Client: Which surface of the target does this nanobody cover?

Consultant: It covers a patch of PtsN, a PTS IIA-like nitrogen-regulatory protein from Ruminobacter, where charged helices border strands with exposed hydrophobic side chains. All structures and outcomes here are computed rather than measured, with binding judged by how a model rates each variant's interface.

Client: Here is the target sequence: MSHFLSELLEKDSVLSPVLCYSKKKTFEVISTAASKKVGIPTINLLKLLNDREDLGSTYIGNGFVMPHAVIPDDAKETSILLILDKPICYNVEENTFADVFLAFFLHEKTAAEHAEELELICKDLGDSIKIKQLRFIKNISTQVHVSLLRHFDSALNDEKSEKD

And here is the starting nanobody: QVQLQESGGGLVQPGGSLRLSCAASGRSISDFNMSWFRQAPGKEREFVAVAVVLTGRTFYADSVQGRFTVSRDDAKNTVYLQMNSLKPEDTAVYYCAISDAGGFGFLMWYWGQGTQVTVSS

In silico complex, binder last:
């Protein structure tokens, strides 16, 4: 259980910091990075992310977004962490801004089996001081990578010990 | 908005069968993936099965594959878990959960209260 994120989020999949000025460009950057890992063209991954967003926003809160898409069973699964240099407008009507994006490209079965782990990541980063810590160190992507993985290894272990 | 009520749990002998129900109200189950999870005493809650609404596909944990079947009845707004060839290690509280139809189902919006299944001689 504690290895889920570490097996998906490789060091070179942490893009921090990145300069983008729109949600569209940010999803394009994420899709380009994911394409190199999963072997599916950028335009196809971008379409999958946008199709998912059209069913309901993947904005979590406090500038944190968890974009995601189901990919074919024969493609490699991956995660991309993108931290923007400056927040972008995510939804004008709701006055929401985003700068931290943790994206997942998974097989349907993997997502179902790890749904609670994904939910834990979502809730923890959505309400956590951890997002603020990641912003503070964003200029050093290797520190961002290590800090995030150590955080969830510790958080998962602590929650398992305390039992909800 | 969405309310889930599990039922059908109970005591059964090894090798027996049970059918769990999860009745949803407030919204149509056609809006959601419907999942089953279980939690044995002293253990973490674990995935059991899912019915994916957009594709119609079903997935099962390896420990229950071939023995459990998830299905739905749109007219009753209800999801079922048919559990056959039950083993003592299937003893747990079983939870129904719903999740966002547009993705992985990890944006979990609501959980049921659970129903106890006990498999014992």
């Amino acid at each position: 259980m504690s290895h889920f994120l570490s097996e998906l989020l490789e060091k070179d999949s942490v893009l921090s910091p990145v300069l983008c000025y729109s949600k569209k460009k940010t999803f394009e950057v994420i899709s380009t990075a994911a394409s190199k890992k999963v072997g599916i063209p950028t335009i196809n991954l971008l379409k999958l992310l946008n199709d998912r967003e059209d069913l309901g926003s993947t904005y979590i809160g406090n500038g944190f977004v968890m974009p995601h898409a189901v990919i074919p069973d024969d493609a490699k699964e991956t995660s991309i962490l993108l931290i923007l240099d400056k927040p972008i407008c995510y939804n004008v009507e709701e006055n929401t801004f985003a700068d931290v994006f943790l994206a997942f490209f998974l097989h349907e079965k993997t997502a179902a089996e790890h749904a609670e782990e994904l939910e834990l990541i979502c809730k923890d980063l959505g309400d956590s001081i951890k997002i603020k810590q990641l912003r503070f160190i964003k200029n050093i992507s290797t520190q961002v990578h290590v800090s995030l993985l150590r955080h969830f290894d510790s958080a998962l272990n602590d929650e398992k010990s305390e039992k909800d | 908005q969405v309310q889930l009520q599990e039922s059908g749990g109970g005591l059964v002998q090894p090798g027996g069968s049970l059918r769990l129900s999860c009745a949803a109200s407030g919204r149509s189950i056609s809006d959601f993936n419907m999942s089953w999870f279980r939690q044995a005493p002293g253990k973490e809650r674990e995935f059991v099965a899912v019915a994916v609404v957009l594709t119609g596909r079903t997935f099962y944990a390896d420990s229950v594959q071939g023995r459990f079947t998830v299905s739905r009845d749109d007219a009753k707004n209800t999801v079922y878990l048919q559990m056959n060839s039950l083993k003592p290690e299937d003893t747990a509280v079983y939870y129904c959960a719903i999740s966002d139809a547009g993705g992985f189902g990890f944006l979990m919006w609501y959980w049921g209260q659970g129903t106890q299944v006990t498999v014992s001689s």

Numbering is sequential along each chain, with no antibody scheme. What does G102Y in the binder's CDR3 do?

Consultant: The glycine makes a backbone hydrogen bond to target R52. With tyrosine, the modelled interaction gets stronger. The ring rests against target L55, probably covering hydrophobic surface that glycine leaves open. This design becomes the parent, the best so far, on which further changes are made.

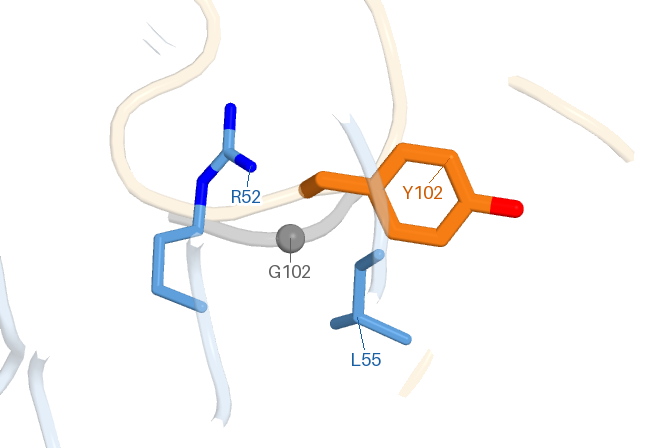
G102Y beside target R52 and L55, with the old side chain gray, the new one orange and target residues blue. In every panel, a dashed line is a polar contact in that particular model; some don't hold up in repeat predictions, and the text doesn't count them.

Client: What about F32Y in CDR1?

Consultant: F32 has no consistent contact with the target, and the change is predicted to be harmless. Tyrosine has none either, so its hydroxyl seems to find no partner there. The parent stays.

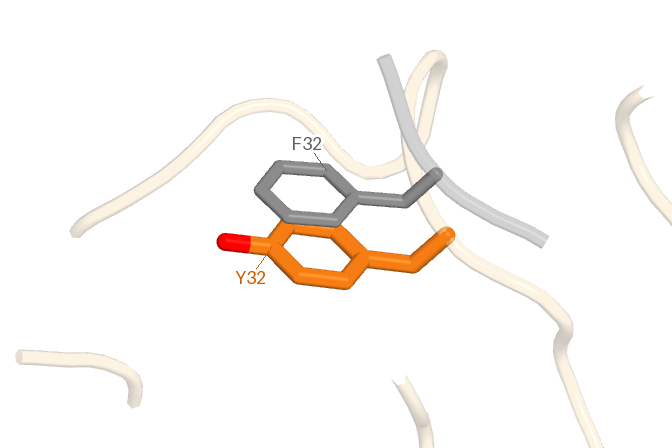
F32Y, with no target residue near enough to draw.

Client: And Y102F, removing the hydroxyl from the CDR3 tyrosine?

Consultant: Y102 lies against target L55. The phenylalanine version is a poorer predicted binder and is dropped. The model cannot place it reliably on the target, so the contacts offer no explanation, and we cannot conclude that the hydroxyl is essential.

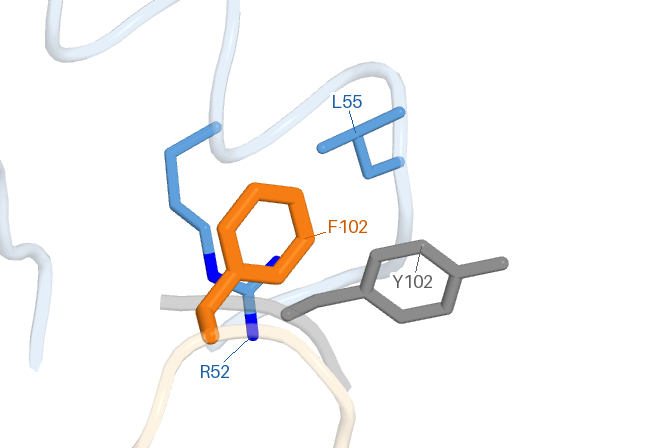
Y102F laid onto the parent's pose, with target R52 and L55.

Client: How does F59W in CDR2 fare?

Consultant: F59 sits against target E108 and K109. The predicted effect is neutral. Tryptophan keeps both contacts and adds a hydrogen bond to E108, which may be worth little where water can satisfy the glutamate just as well. F59 stays.

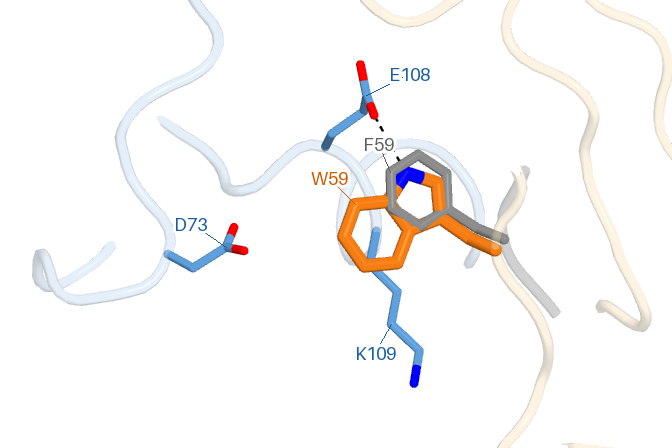
F59W with target D73, E108 and K109.

Client: What happens with T55E, also in CDR2?

Consultant: T55 hydrogen-bonds to target E108 in the starting design but only grazes it in the parent. Glutamate is strongly disfavored by the calculation, and no dependable binding pose emerges. A longer, negatively charged side chain beside E108 would plausibly repel it. The change is discarded.

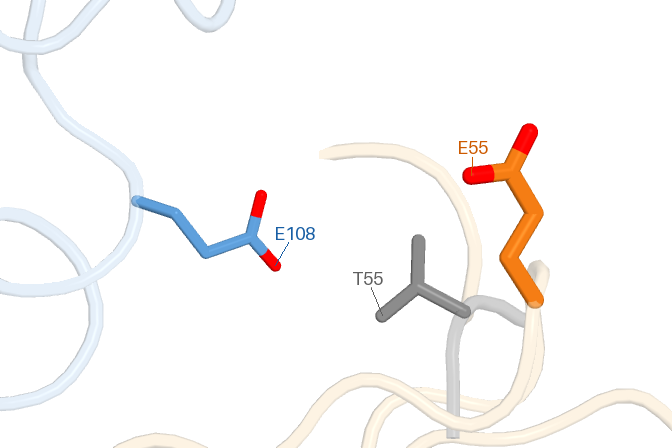
T55E near target E108.

Client: And V50Y in the same loop?

Consultant: V50 contacts target A112, and the change is predicted to be harmful. Tyrosine still touches A112, and binder Y60 gains a backbone hydrogen bond to target K109, so the contacts don't explain the loss. Perhaps the ring is too bulky so close to the helix. Valine remains.

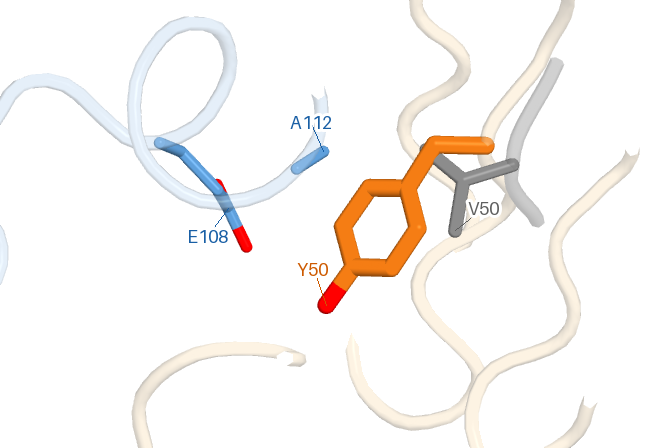
V50Y with target E108 and A112.

Client: What does W109L in CDR3 do?

Consultant: The tryptophan lies across target A115 and E119. Leucine gives a better predicted binder, although it makes no persistent target contact in this prediction. The gain therefore has no direct explanation; a less bulky side chain may let the loop settle more easily. The parent now carries G102Y and W109L.

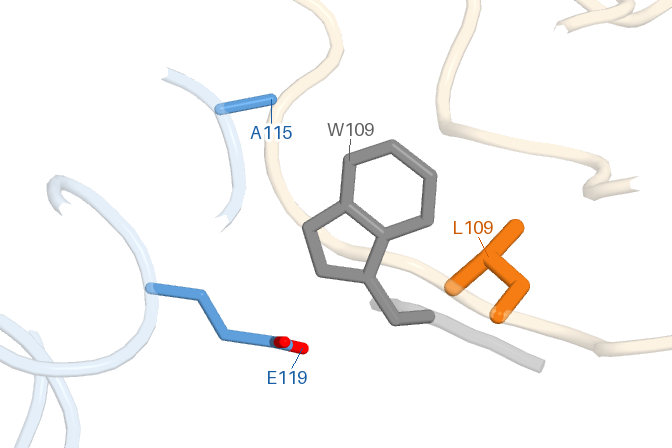
W109L with target A115 and E119.

Client: How about Y102M on that parent?

Consultant: Here Y102 rests on target R52 and L55. With methionine, the modelled interaction is about unchanged. It touches L55 and G56, and its backbone hydrogen-bonds to R52, suggesting that a flexible hydrophobic chain can stand in for the ring. Elsewhere, binder R45 comes near the like charge of target K163. Tyrosine is kept.

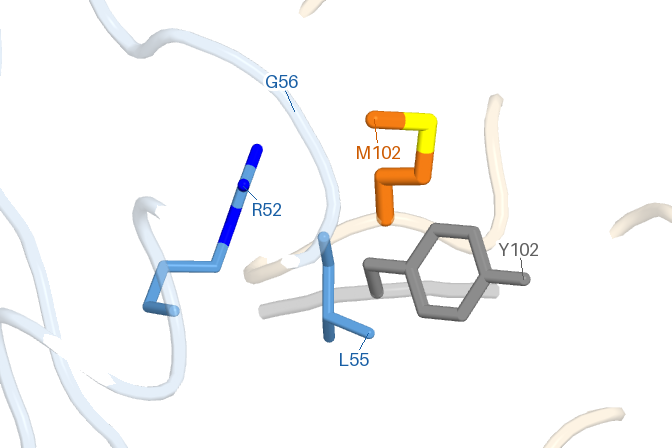
Y102M with target R52, L55 and G56.

Client: What about F104N in the binder's CDR3?

Consultant: This phenylalanine fills a pocket formed by the target's H68, A69, V70, F104, L106, A111 and L118. The predicted effect is negative. Asparagine loses those contacts and only brushes target R52. A small polar amide is probably a poor match for so hydrophobic a site, and the parent stands.

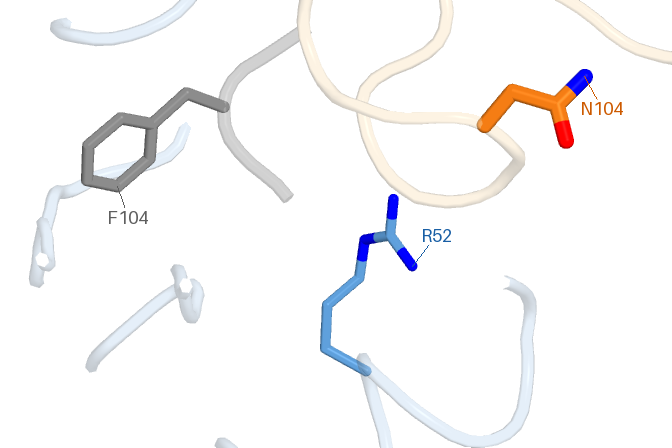
F104N near target R52, with the old binder laid onto the new pose.

Client: And F104E?

Consultant: It replaces the same pocket-filling ring, and the modelled interaction gets weaker. Glutamate makes only glancing contact with target R52, while binder F106 loses its hold on target E119 and C122. Burying a charge is costly, which likely keeps it out of the pocket and unsettles the neighboring loop. It is not kept.

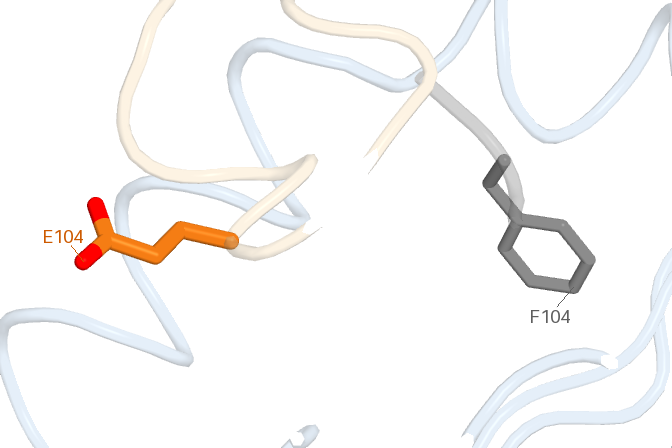
F104E, with the old binder laid onto the new pose and no target residue near enough to draw.

Client: What does Y102W give?

Consultant: The parent's tyrosine contacts target R52 and L55, and the calculation has no real preference between the two rings. Tryptophan still covers L55, with backbone hydrogen bonds to target R52 and H68. Since methionine also serves, the site seems to accept several shapes, leaving the phenylalanine result unexplained. Y102 stays.

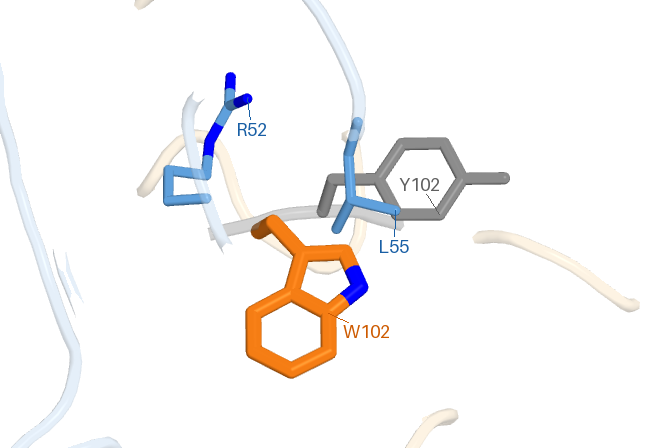
Y102W with target R52 and L55.

Client: How does T55S in CDR2 turn out?

Consultant: The threonine is only just in touch with target E108. Serine is predicted to be helpful. It forms a hydrogen bond to E108, perhaps because its hydroxyl can turn more freely without threonine's methyl group. T55S joins G102Y and W109L in the parent.

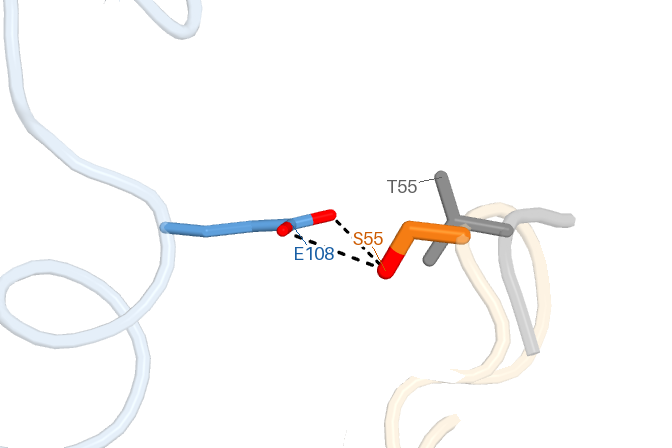
T55S beside target E108.

Client: What about F104V in the binder?

Consultant: The phenylalanine reaches across the target pocket from H68 to L118. Valine makes a poorer predicted binder and retains contact only with H68. Hydrophobic character alone appears insufficient: the side chain probably needs the size to fill the pocket too. Phenylalanine remains.

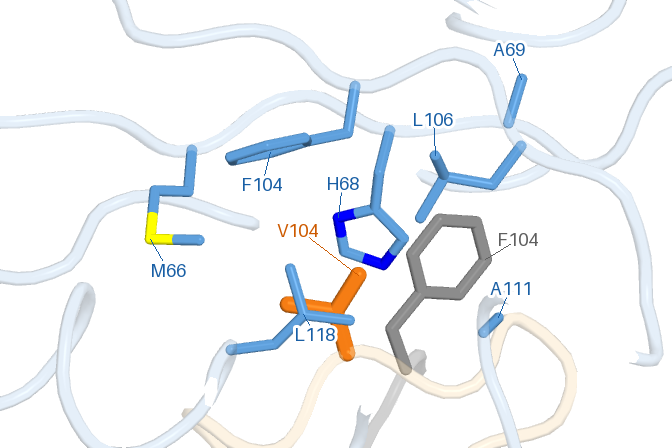
Binder F104V with target M66, H68, A69, F104, L106, A111 and L118.

Client: And F59Y?

Consultant: F59 still leans on target E108 and K109, and predicted binding hardly moves. Tyrosine keeps both contacts and hydrogen-bonds to E108. However, binder R57 loses its salt bridges to target D73 and E108, and binder Y102 loses its backbone bond to target R52. The gain and losses may cancel, and the parent is unchanged.

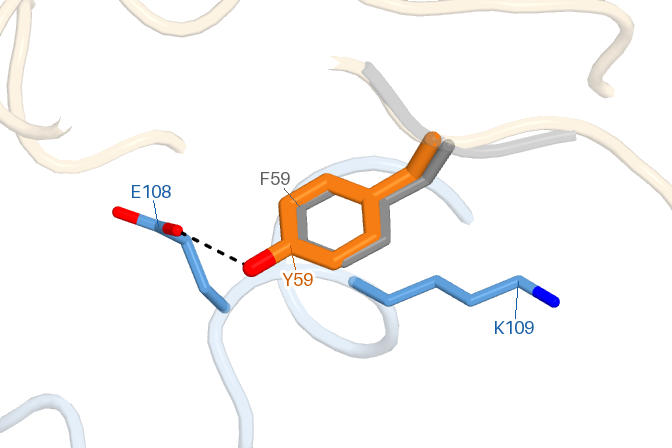
F59Y with target E108 and K109.

Client: What does L109G in CDR3 do?

Consultant: In the current parent, the leucine does rest on target A115 and E119. With glycine, the modelled interaction gets much weaker. It scarcely reaches E119, and binder F104 slips away from target A69 and V70. Removing the side chain and loosening the backbone may deprive the loop of support. Leucine is retained.

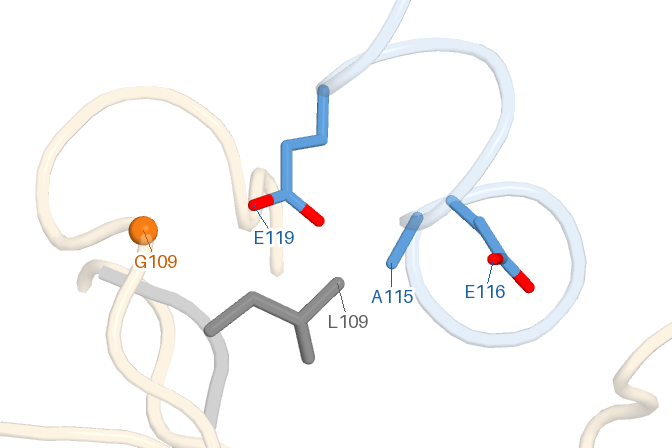
L109G with target A115, E116 and E119.

Client: And L109P?

Consultant: Again the leucine being replaced touches target A115 and E119. The predicted effect is strongly negative. Proline contacts only E119. Binder D100 gains a salt bridge to target R52 and Y102 touches target V70, but Y102 loses its backbone bond to R52, and binder Y60 and D62 both lose their bonds to target K109. Proline's constrained backbone probably reshapes the loop and shifts the binder. It is not carried forward.

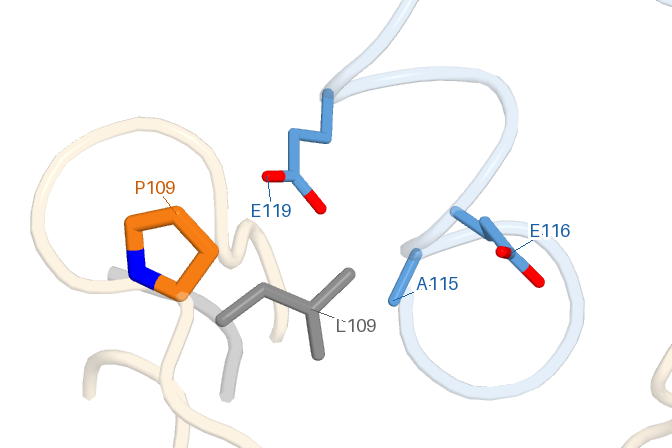
L109P with target A115, E116 and E119.

Client: Which design is best overall?

Consultant: The one with T55S, G102Y and W109L. It is a far better predicted binder than the start, though its modelled interface is only moderately confident. Its sequence is: QVQLQESGGGLVQPGGSLRLSCAASGRSISDFNMSWFRQAPGKEREFVAVAVVLSGRTFYADSVQGRFTVSRDDAKNTVYLQMNSLKPEDTAVYYCAISDAYGFGFLMLYWGQGTQVTVSS

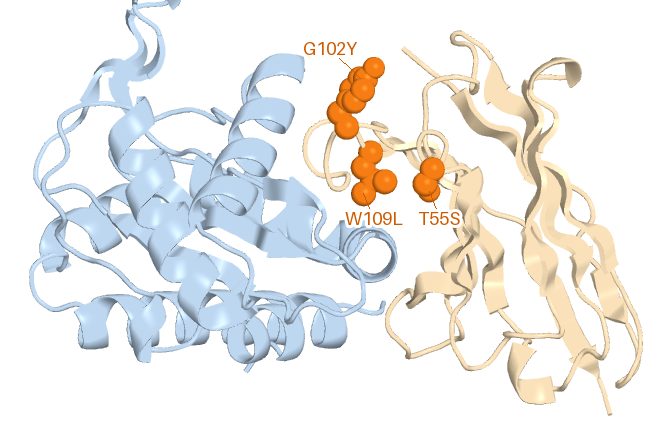
The final complex, target pale blue and binder pale orange, with side chains that differ from the start as orange spheres.

Client: What does this target want from a binder?

Consultant: The predictions favor a large hydrophobic anchor at binder position 104, where phenylalanine fills the pocket around target V70, L106 and L118. Binder F106 extends that cover toward target M66 and C122, although it is not varied here. Position 102 does well with tyrosine, methionine or tryptophan against target L55, and position 109 with leucine beside target A115 and E119.

In CDR2, they favor a small hydrogen-bond donor at 55 for target E108 and compact valine at 50 against target A112, while all the aromatics tried at 59 serve alike. Around the edge, binder E44, R45, R57 and D62 meet opposite charges on the target, though their contributions are untested.

The calculation disfavors small or polar residues at binder position 104, glycine or proline at 109, glutamate at 55, tyrosine at 50 and, for unclear reasons, phenylalanine at 102. An extra hydrogen bond does not by itself ensure stronger predicted binding.